Client: What surface of the target does this antibody Fv cover?

Consultant: A largely helical patch on the flagellar protein FliL from Roseivivax halodurans, where aromatic and aliphatic side chains lie among charged ones. Every structure and binding effect here is computed, not measured.

Client: The target sequence is: MIVNITALTLSGRITSRFLKIDAVILYDPEIAGADEISARYLYIRDSFQDYMRQLGESDLEGSAGLARLKSELLRRARAVSGSDAPREILIADMVIQ

The starting design is: VH: QVQLVQSGAEVKKPGASVKVSCKVSGYTFTRLVIHWVRQAPGKGLEWMGGFIIVVDSPIYAQKFQGRVTMTEDTSTDTAYMELSSLRSEDTAVYYCATEDLSTSSPFALDPWGQGTLVTVSS VL: QSVVTQPPSVSAAPGQKVTISCSGSSSNIGIYAFSWYQQLPGTAPKLLIYDNNKRPSGIPDRFSGSKSGTSATLGITGLQTGDEADYYCGTLDGHVPGGVFGGGTKLTVL

Predicted starting complex, target first:
Amino acid sequence: MIVNITALTLSGRITSRFLKIDAVILYDPEIAGADEISARYLYIRDSFQDYMRQLGESDLEGSAGLARLKSELLRRARAVSGSDAPREILIADMVIQ
Amino acid sequence: QVQLVQSGAEVKKPGASVKVSCKVSGYTFTRLVIHWVRQAPGKGLEWMGGFIIVVDSPIYAQKFQGRVTMTEDTSTDTAYMELSSLRSEDTAVYYCATEDLSTSSPFALDPWGQGTLVTVSS
Amino acid sequence: QSVVTQPPSVSAAPGQKVTISCSGSSSNIGIYAFSWYQQLPGTAPKLLIYDNNKRPSGIPDRFSGSKSGTSATLGITGLQTGDEADYYCGTLDGHVPGGVFGGGTKLTVL
Repeated sequence: MIVNITALTLSGRITSRFLKIDAVILYDPEIAGADEISARYLYIRDSFQDYMRQLGESDLEGSAGLARLKSELLRRARAVSGSDAPREILIADMVIQ
Repeated sequence: QVQLVQSGAEVKKPGASVKVSCKVSGYTFTRLVIHWVRQAPGKGLEWMGGFIIVVDSPIYAQKFQGRVTMTEDTSTDTAYMELSSLRSEDTAVYYCATEDLSTSSPFALDPWGQGTLVTVSS
Repeated sequence: QSVVTQPPSVSAAPGQKVTISCSGSSSNIGIYAFSWYQQLPGTAPKLLIYDNNKRPSGIPDRFSGSKSGTSATLGITGLQTGDEADYYCGTLDGHVPGGVFGGGTKLTVL
């Protein structure tokens, strides 16, 4: 298994609360288009922050909320990079204030 | 063949807004980032922002944050750029240009629209 | 002030070679691919070089691009009077963040 990592620090606002996450994009460098992850990093980060601005407080409740966040971020990473190389999103840290 | 056709020239007064359209044909609209670039008379190219169609997400240049809105309409494959609170220094030719997310060529803008002259005068 | 810089003008005789530089930093040219654009008088810009050194279909091989560290270079050999134009480099910048263009270089063919 060949897996590489792109780390992102993201900041946003959930309704009236502040959300900050440190996310990690795990990707397979052998899949076609993997280079687009780093090449389009700024677009991927922007699209993640745009999604985070859409979140309400209930969207992040429990293990189901975390799973939905990770699933949508993965979808955005794949869509923007144009590649299935992104395999998984890991949330290394998350702060809601 | 990908073609970008922009709306016609506009004359505006200071404080008004302008909305420029960019109709895309000959390619899959959702695979594009639509960039907006302006050029004041006798000056260079200035990036204003882009719109990532596939995730419905804008990226605005910091200079224009708060004054620019970029949108799209996938039913007509048309992108829009609206600039508000116009000043005389906003007089420029406004271009749309495309980046193809399906290629390994980030920030390679091809093709460009014909440009839209916006004149801001009192 | 542009985040990436170009000389304002260069000139050479027909048949000669010129280079046009684009000086950037580790936040742009140092980590992102760049492109070159040609703008003939009264026209929209046209993509000339992409992904540092690749030519779109229809661009002759006398146009070339290269990257060294944080600097980009456009090379033009066999200059023709039709090459008289403004030339811009463009790339992404992580500090801005977003797209950036150089200030442009006017090429005069004497």

Consultant: H: and L: mark the binder's heavy and light chains, and target residues have no prefix. Numbering is sequential along each chain.

Client: For the first round, could you tell me whether L:G94F makes this a weaker binder?

Consultant: Yes, it is predicted to be far weaker. In CDR-L3, L:Gly94 only grazes Leu42. The phenylalanine rests against Tyr41, but H:Val33 loses Tyr43, H:Val55 loses Ser47, and H:Ser57 loses its hydrogen bond to Asp46. The added bulk may shift the heavy chain out of place.

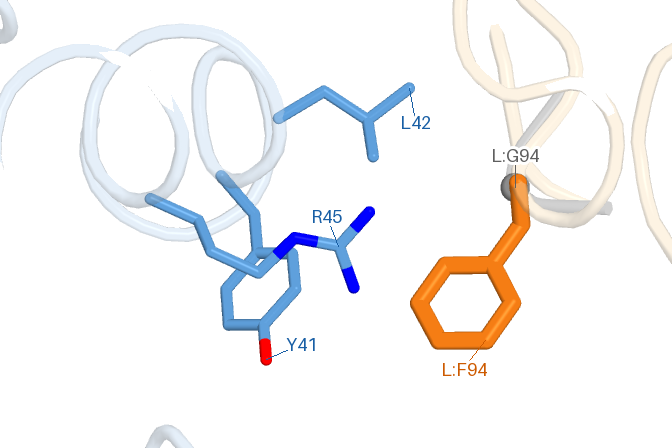
L:G94F, with the old residue in gray, the new one in orange, and target residues Tyr41, Leu42 and Arg45 in blue. Throughout, dashed lines are the polar contacts of just the one model drawn; a bond that most other predictions lack is treated as absent in the text.

Client: H:R31I: keep or toss, binding-wise?

Consultant: Toss; predicted binding worsens. Neither residue at this CDR-H1 position touches the target consistently, so direct contacts don't explain it. Elsewhere, H:Asp100 loses its backbone hydrogen bond to Arg40, L:Leu92 leaves Tyr43, and H:Val55 leaves Ser47.

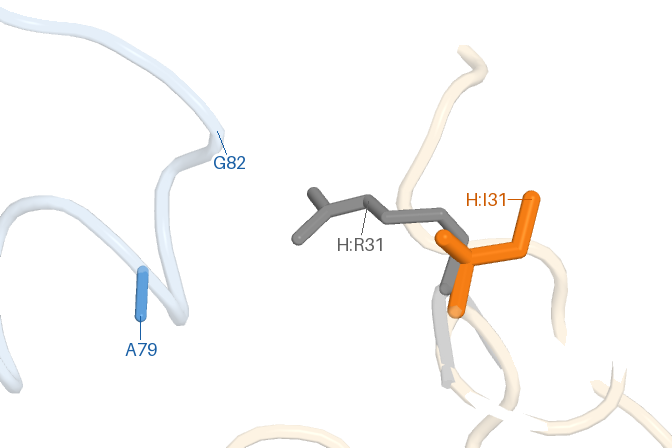
H:R31I, with target residues Ala79 and Gly82.

Client: Does H:S57L + H:P106L improve recognition of the target?

Consultant: No, modelled recognition worsens greatly. H:Ser57 in CDR-H2 hydrogen-bonds to Asp46 and lies against Ser47 and Asp50, while H:Pro106 in CDR-H3 sits on Ala39 and Arg40. With both leucines, the binder cannot be placed reliably. Losing the hydroxyl or the proline's rigidity could each be responsible.

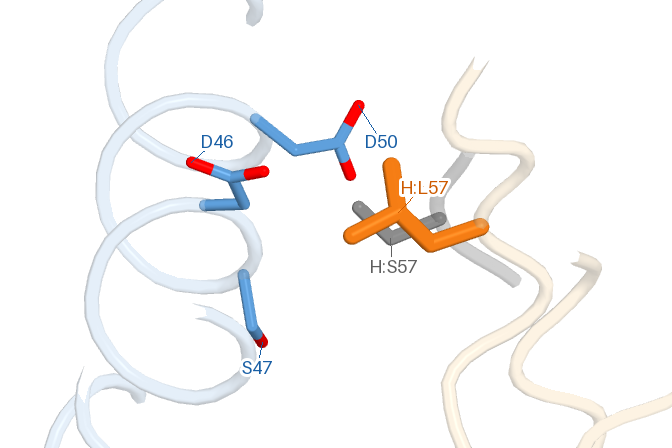
H:S57L, with target residues Asp46, Ser47 and Asp50.

Client: What does H:D100Q do to affinity?

Consultant: It raises predicted affinity, so this variant becomes the working design. Both residues at this CDR-H3 position hydrogen-bond to Arg40 through the backbone, so the contacts don't account for the gain. Shedding a negative charge might help the loop, but that is conjecture.

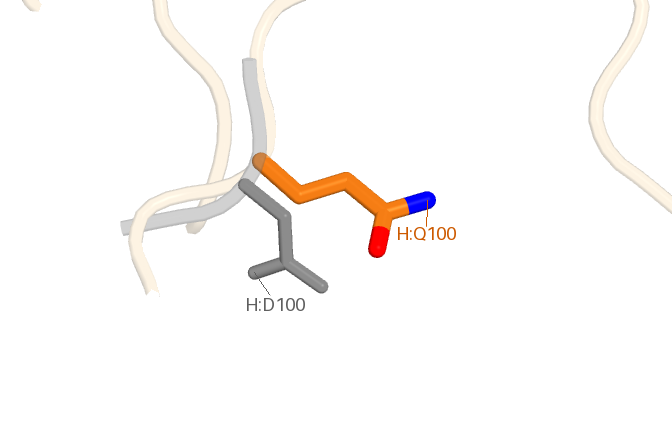
H:D100Q, with no target residue near enough to be drawn.

Client: Does H:V33L + H:L101Y reduce affinity?

Consultant: Yes, computed affinity falls sharply. H:Val33 in CDR-H1 touches Tyr43, and H:Leu101 in CDR-H3 lies against Arg40. With both enlarged, no dependable binding arrangement emerges. Crowding is plausible, though this round cannot say at which position.

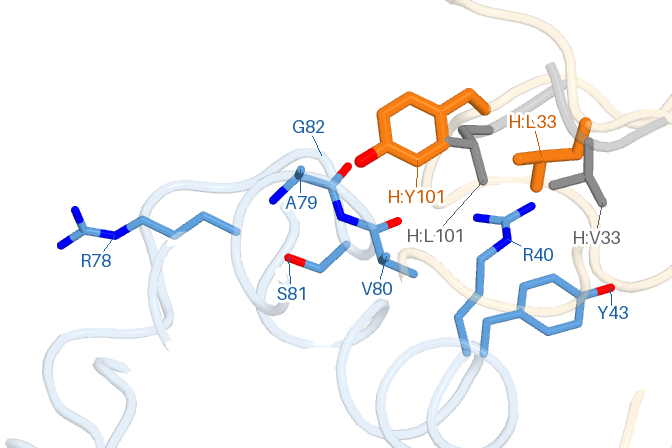
H:V33L + H:L101Y laid onto the earlier design's pose, with target residues including Arg40, Tyr43 and Val80.

Client: I wonder whether H:I59N makes it a weaker binder.

Consultant: Yes, much weaker in the prediction. H:Ile59 in CDR-H2 contacts Tyr43 and Asp46. Asparagine hydrogen-bonds to Asp46 but leaves Tyr43, while H:Ser57 loses its own bond to Asp46 and H:Val55 loses Ser47. Although H:Pro106 now reaches Tyr43, that apparently cannot replace a hydrophobic neighbour for the ring here.

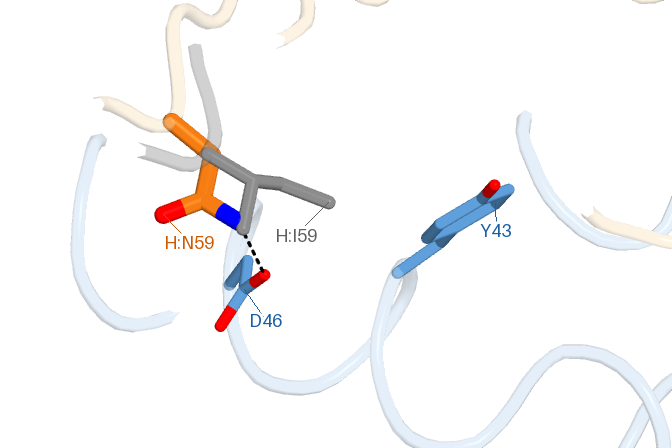
H:I59N, with target residues Tyr43 and Asp46.

Client: Keep or toss H:S57D + L:Y32F?

Consultant: Toss; binding is expected to worsen. The aspartate bonds to the backbone of Ser47, but gives up serine's hydrogen bond to Asp46 and puts a negative charge beside Asp46 and Asp50. In CDR-L1, phenylalanine touches Leu42 as tyrosine does. H:Pro106 also loses Arg40. Repulsion seems the likelier cause, though neither substitution is tested alone.

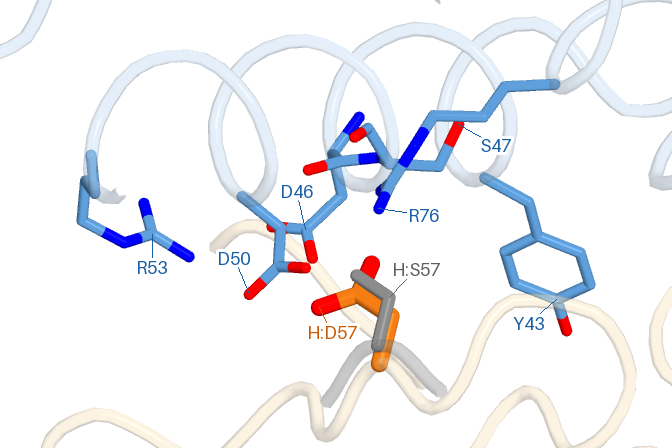
H:S57D, with target residues including Asp46, Ser47 and Asp50.

Client: Does H:S57L + H:Q100H confer better recognition?

Consultant: No, predicted recognition worsens. Leucine lies against Asp46, Ser47 and Asp50 but has no hydroxyl to bond with, while histidine keeps the backbone bond to Arg40. H:Val33 slips off Tyr43 and H:Val55 off Ser47. A greasy side chain probably suits this acidic spot poorly, but histidine may share the blame.

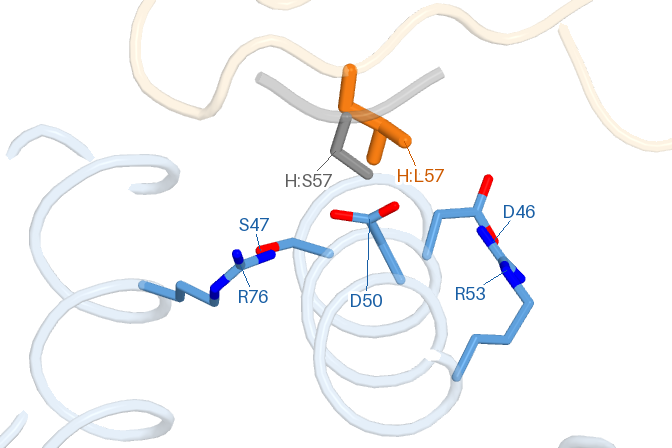
H:S57L, with target residues including Asp46, Asp50 and Arg76.

Client: What happens to affinity with H:L101V + H:T103H?

Consultant: Computed affinity drops steeply. In CDR-H3, valine makes a backbone hydrogen bond to Arg40 but lacks leucine's packing against it. H:Thr103 just brushes Glu36, and histidine finds no lasting partner. H:Val55 and H:Ser57 both lose Ser47. Valine may be too short, although the two effects cannot be separated.

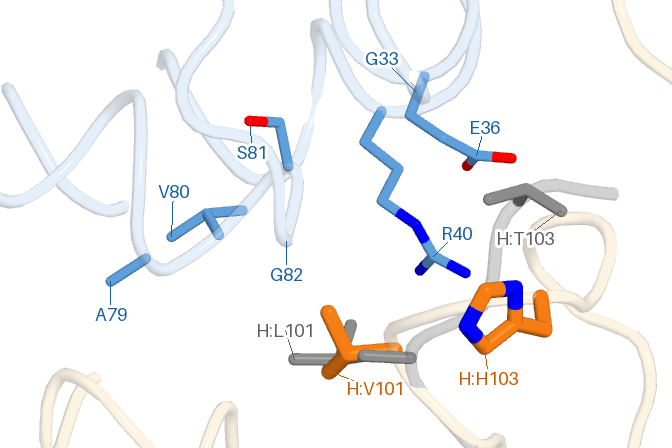
H:L101V + H:T103H, with target residues including Glu36 and Arg40.

Client: Does H:V55I lower affinity?

Consultant: Yes, predicted affinity decreases greatly. Both residues at this CDR-H2 position nestle against Ser47, Arg76 and Val80. With isoleucine, however, H:Ser57 loses Ser47 and its bond to Asp46, and H:Val33 loses Tyr43. The niche seems so snug that one extra carbon displaces the neighbours.

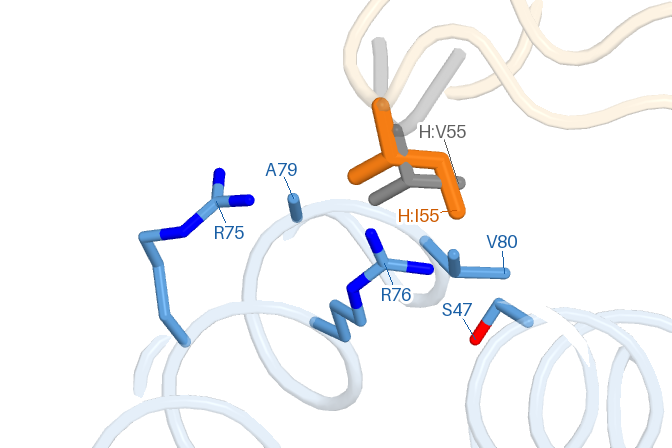
H:V55I, with target residues including Ser47, Arg76 and Val80.

Client: Might you tell me if H:S57A weakens the binder?

Consultant: Yes, modelled binding is far weaker. Alanine still touches Ser47 and Asp50, but the hydrogen bond to Asp46 disappears, and H:Val55 loses Ser47. Since only a hydroxyl is removed, this suggests that small size is not enough and the position needs to hydrogen-bond.

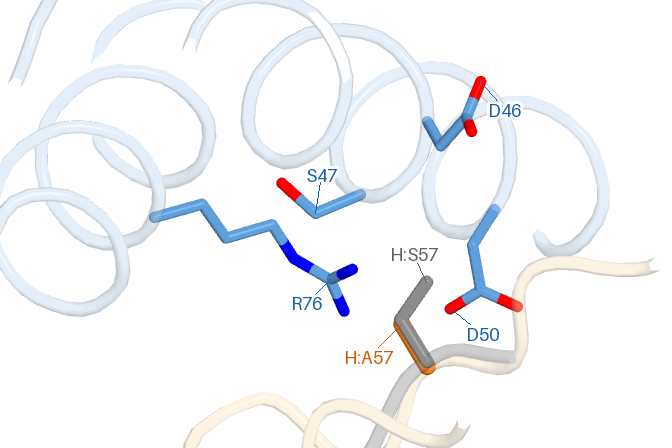
H:S57A, with target residues Asp46, Ser47, Asp50 and Arg76.

Client: And L:L92K, keep or toss?

Consultant: Toss; computed binding worsens. Lysine at this CDR-L3 position contacts Leu42 and Tyr43 as leucine does, but the interface rearranges. H:His35 gains a hydrogen bond to Tyr43, and H:Val54 reaches Val80. Against that, H:Glu99 loses its salt bridge to Arg40, H:Arg31 brings a like charge near Arg40, H:Ser57 loses its bond to Asp46, and H:Val55 leaves Ser47. The poorer charge pairing may outweigh the gains.

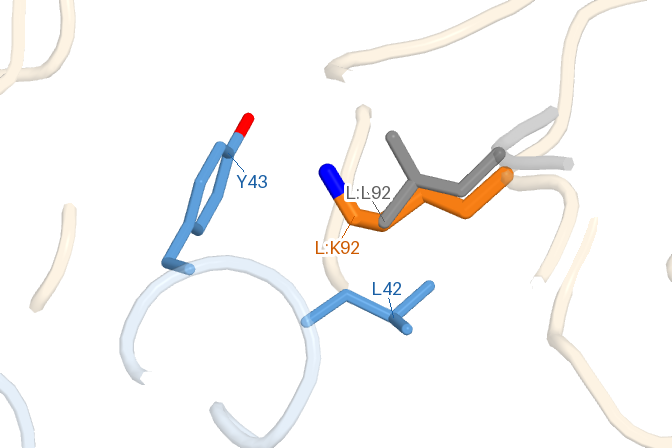
L:L92K, with the old binder laid onto the new pose and target residues Leu42 and Tyr43.

Client: Does H:E99Q improve recognition?

Consultant: No, recognition is predicted to be far worse. H:Glu99 in CDR-H3 forms the salt bridge with Arg40 and both touches and hydrogen-bonds to Tyr43. With glutamine, the binder's placement becomes uncertain. The two side chains are nearly the same shape, so the negative charge is probably what matters.

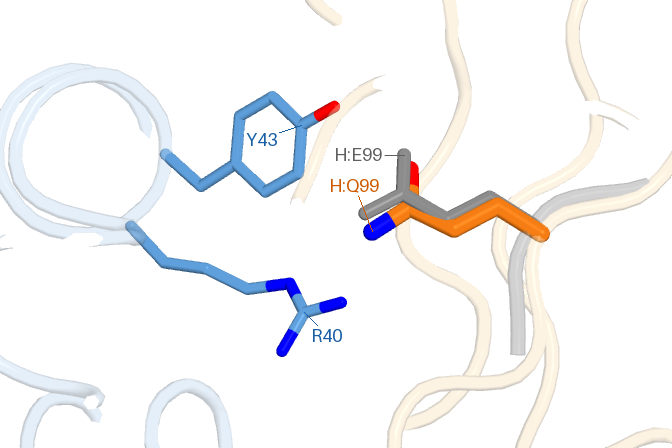
H:E99Q laid onto the earlier design's pose, with target residues Arg40 and Tyr43.

Client: How does H:L101S affect affinity?

Consultant: It lowers expected affinity a great deal. Leucine rests against Arg40, whereas the serine variant yields no trustworthy complex. Arginine has a long hydrocarbon stem, and a small polar residue presumably cannot cover it.

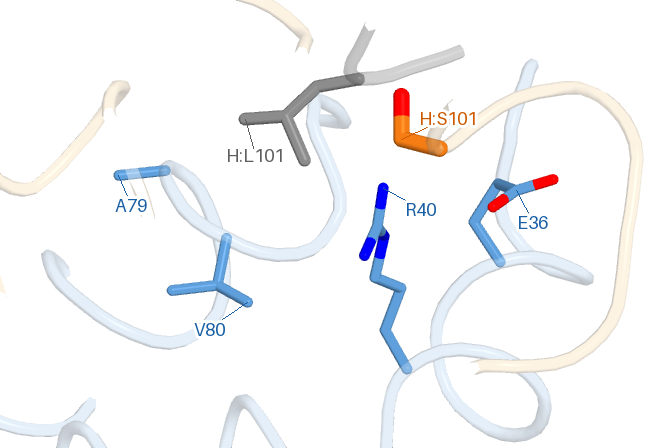
H:L101S, with target residues Glu36, Arg40, Ala79 and Val80.

Client: Does H:V55K + H:T103H reduce affinity?

Consultant: Yes, modelled affinity falls a long way. H:Val55 sits among Ser47, Arg76 and Val80, and H:Thr103 skims Glu36, but the variant has no convincing position on the target. A long, positive lysine beside Arg76 is a plausible cause. Still, both rounds containing H:T103H fare badly, so it may contribute.

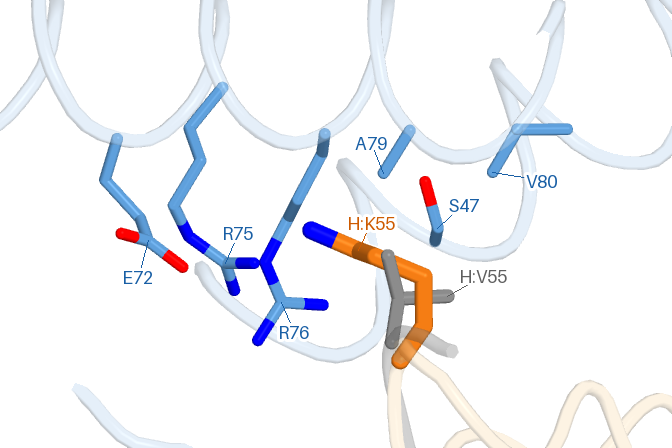
H:V55K laid onto the earlier design's pose, with target residues including Ser47, Arg76 and Val80.

Client: Would H:I59L + H:T103N make this a weaker binder?

Consultant: Not weaker; it is predicted to be stronger, and both substitutions join the working design. Leucine keeps isoleucine's contacts with Tyr43 and Asp46, and asparagine, like threonine, only grazes Glu36. H:Val54 gains Val80, and H:Ser57 trades its hydrogen bond to Asp46 for bonds to Asp50 and Arg76. CDR-H2 may be settling into a better fit, but neither substitution can be credited alone.

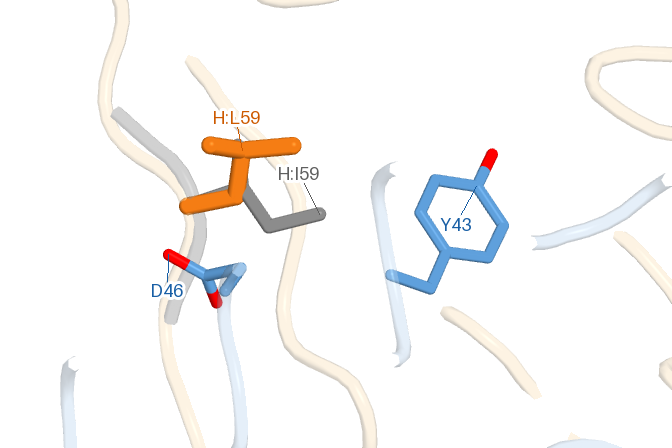
H:I59L, with target residues Tyr43 and Asp46.

Client: Which design comes out best overall?

Consultant: The one carrying H:I59L + H:D100Q + H:T103N. It is predicted to bind far better than the start, with a confidently modelled interface. Its sequence is: VH: QVQLVQSGAEVKKPGASVKVSCKVSGYTFTRLVIHWVRQAPGKGLEWMGGFIIVVDSPLYAQKFQGRVTMTEDTSTDTAYMELSSLRSEDTAVYYCATEQLSNSSPFALDPWGQGTLVTVSS VL: QSVVTQPPSVSAAPGQKVTISCSGSSSNIGIYAFSWYQQLPGTAPKLLIYDNNKRPSGIPDRFSGSKSGTSATLGITGLQTGDEADYYCGTLDGHVPGGVFGGGTKLTVL

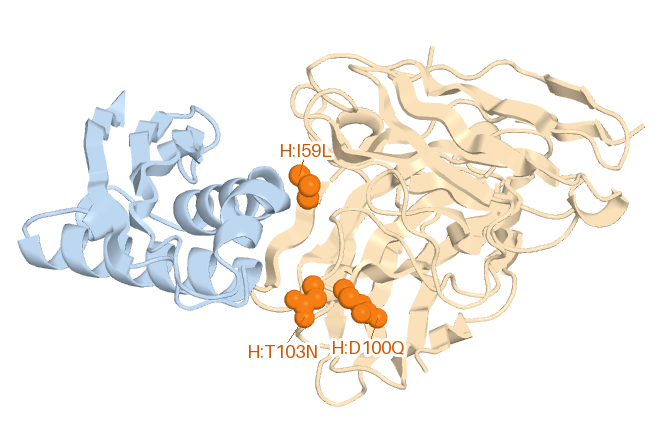
The whole final complex, with the target in pale blue, the binder in pale orange, and the side chains changed by H:I59L + H:D100Q + H:T103N as orange spheres.

Client: So what does this target want from a binder?

Consultant: The predictions favor an interface built around Arg40 and Tyr43. Negatively charged H:Glu99 engages both. Arg40 also takes nonpolar packing from H:Leu101 and H:Pro106, plus a backbone bond from H:Gln100, which is preferred to aspartate. Tyr43 is best surrounded by aliphatic side chains, namely H:Val33, H:Ile52, H:Leu59 and L:Leu92, with L:Tyr32 covering neighbouring Leu42.

In CDR-H2, they favor compact valines, H:Val54 and H:Val55, against the helix bearing Val80, and the small hydroxyl of H:Ser57 among Asp46, Asp50 and Arg76. They argue against neutralizing H:Glu99, shrinking H:Leu101, enlarging H:Val55 or L:Gly94, making H:Ser57 acidic or nonpolar, and replacing H:Leu59 or L:Leu92 with polar residues. Even H:Arg31, which bonds to the backbone of Ala79 in the final design, is favored over isoleucine. Across these predictions, a new contact seldom pays when it unseats the existing ones.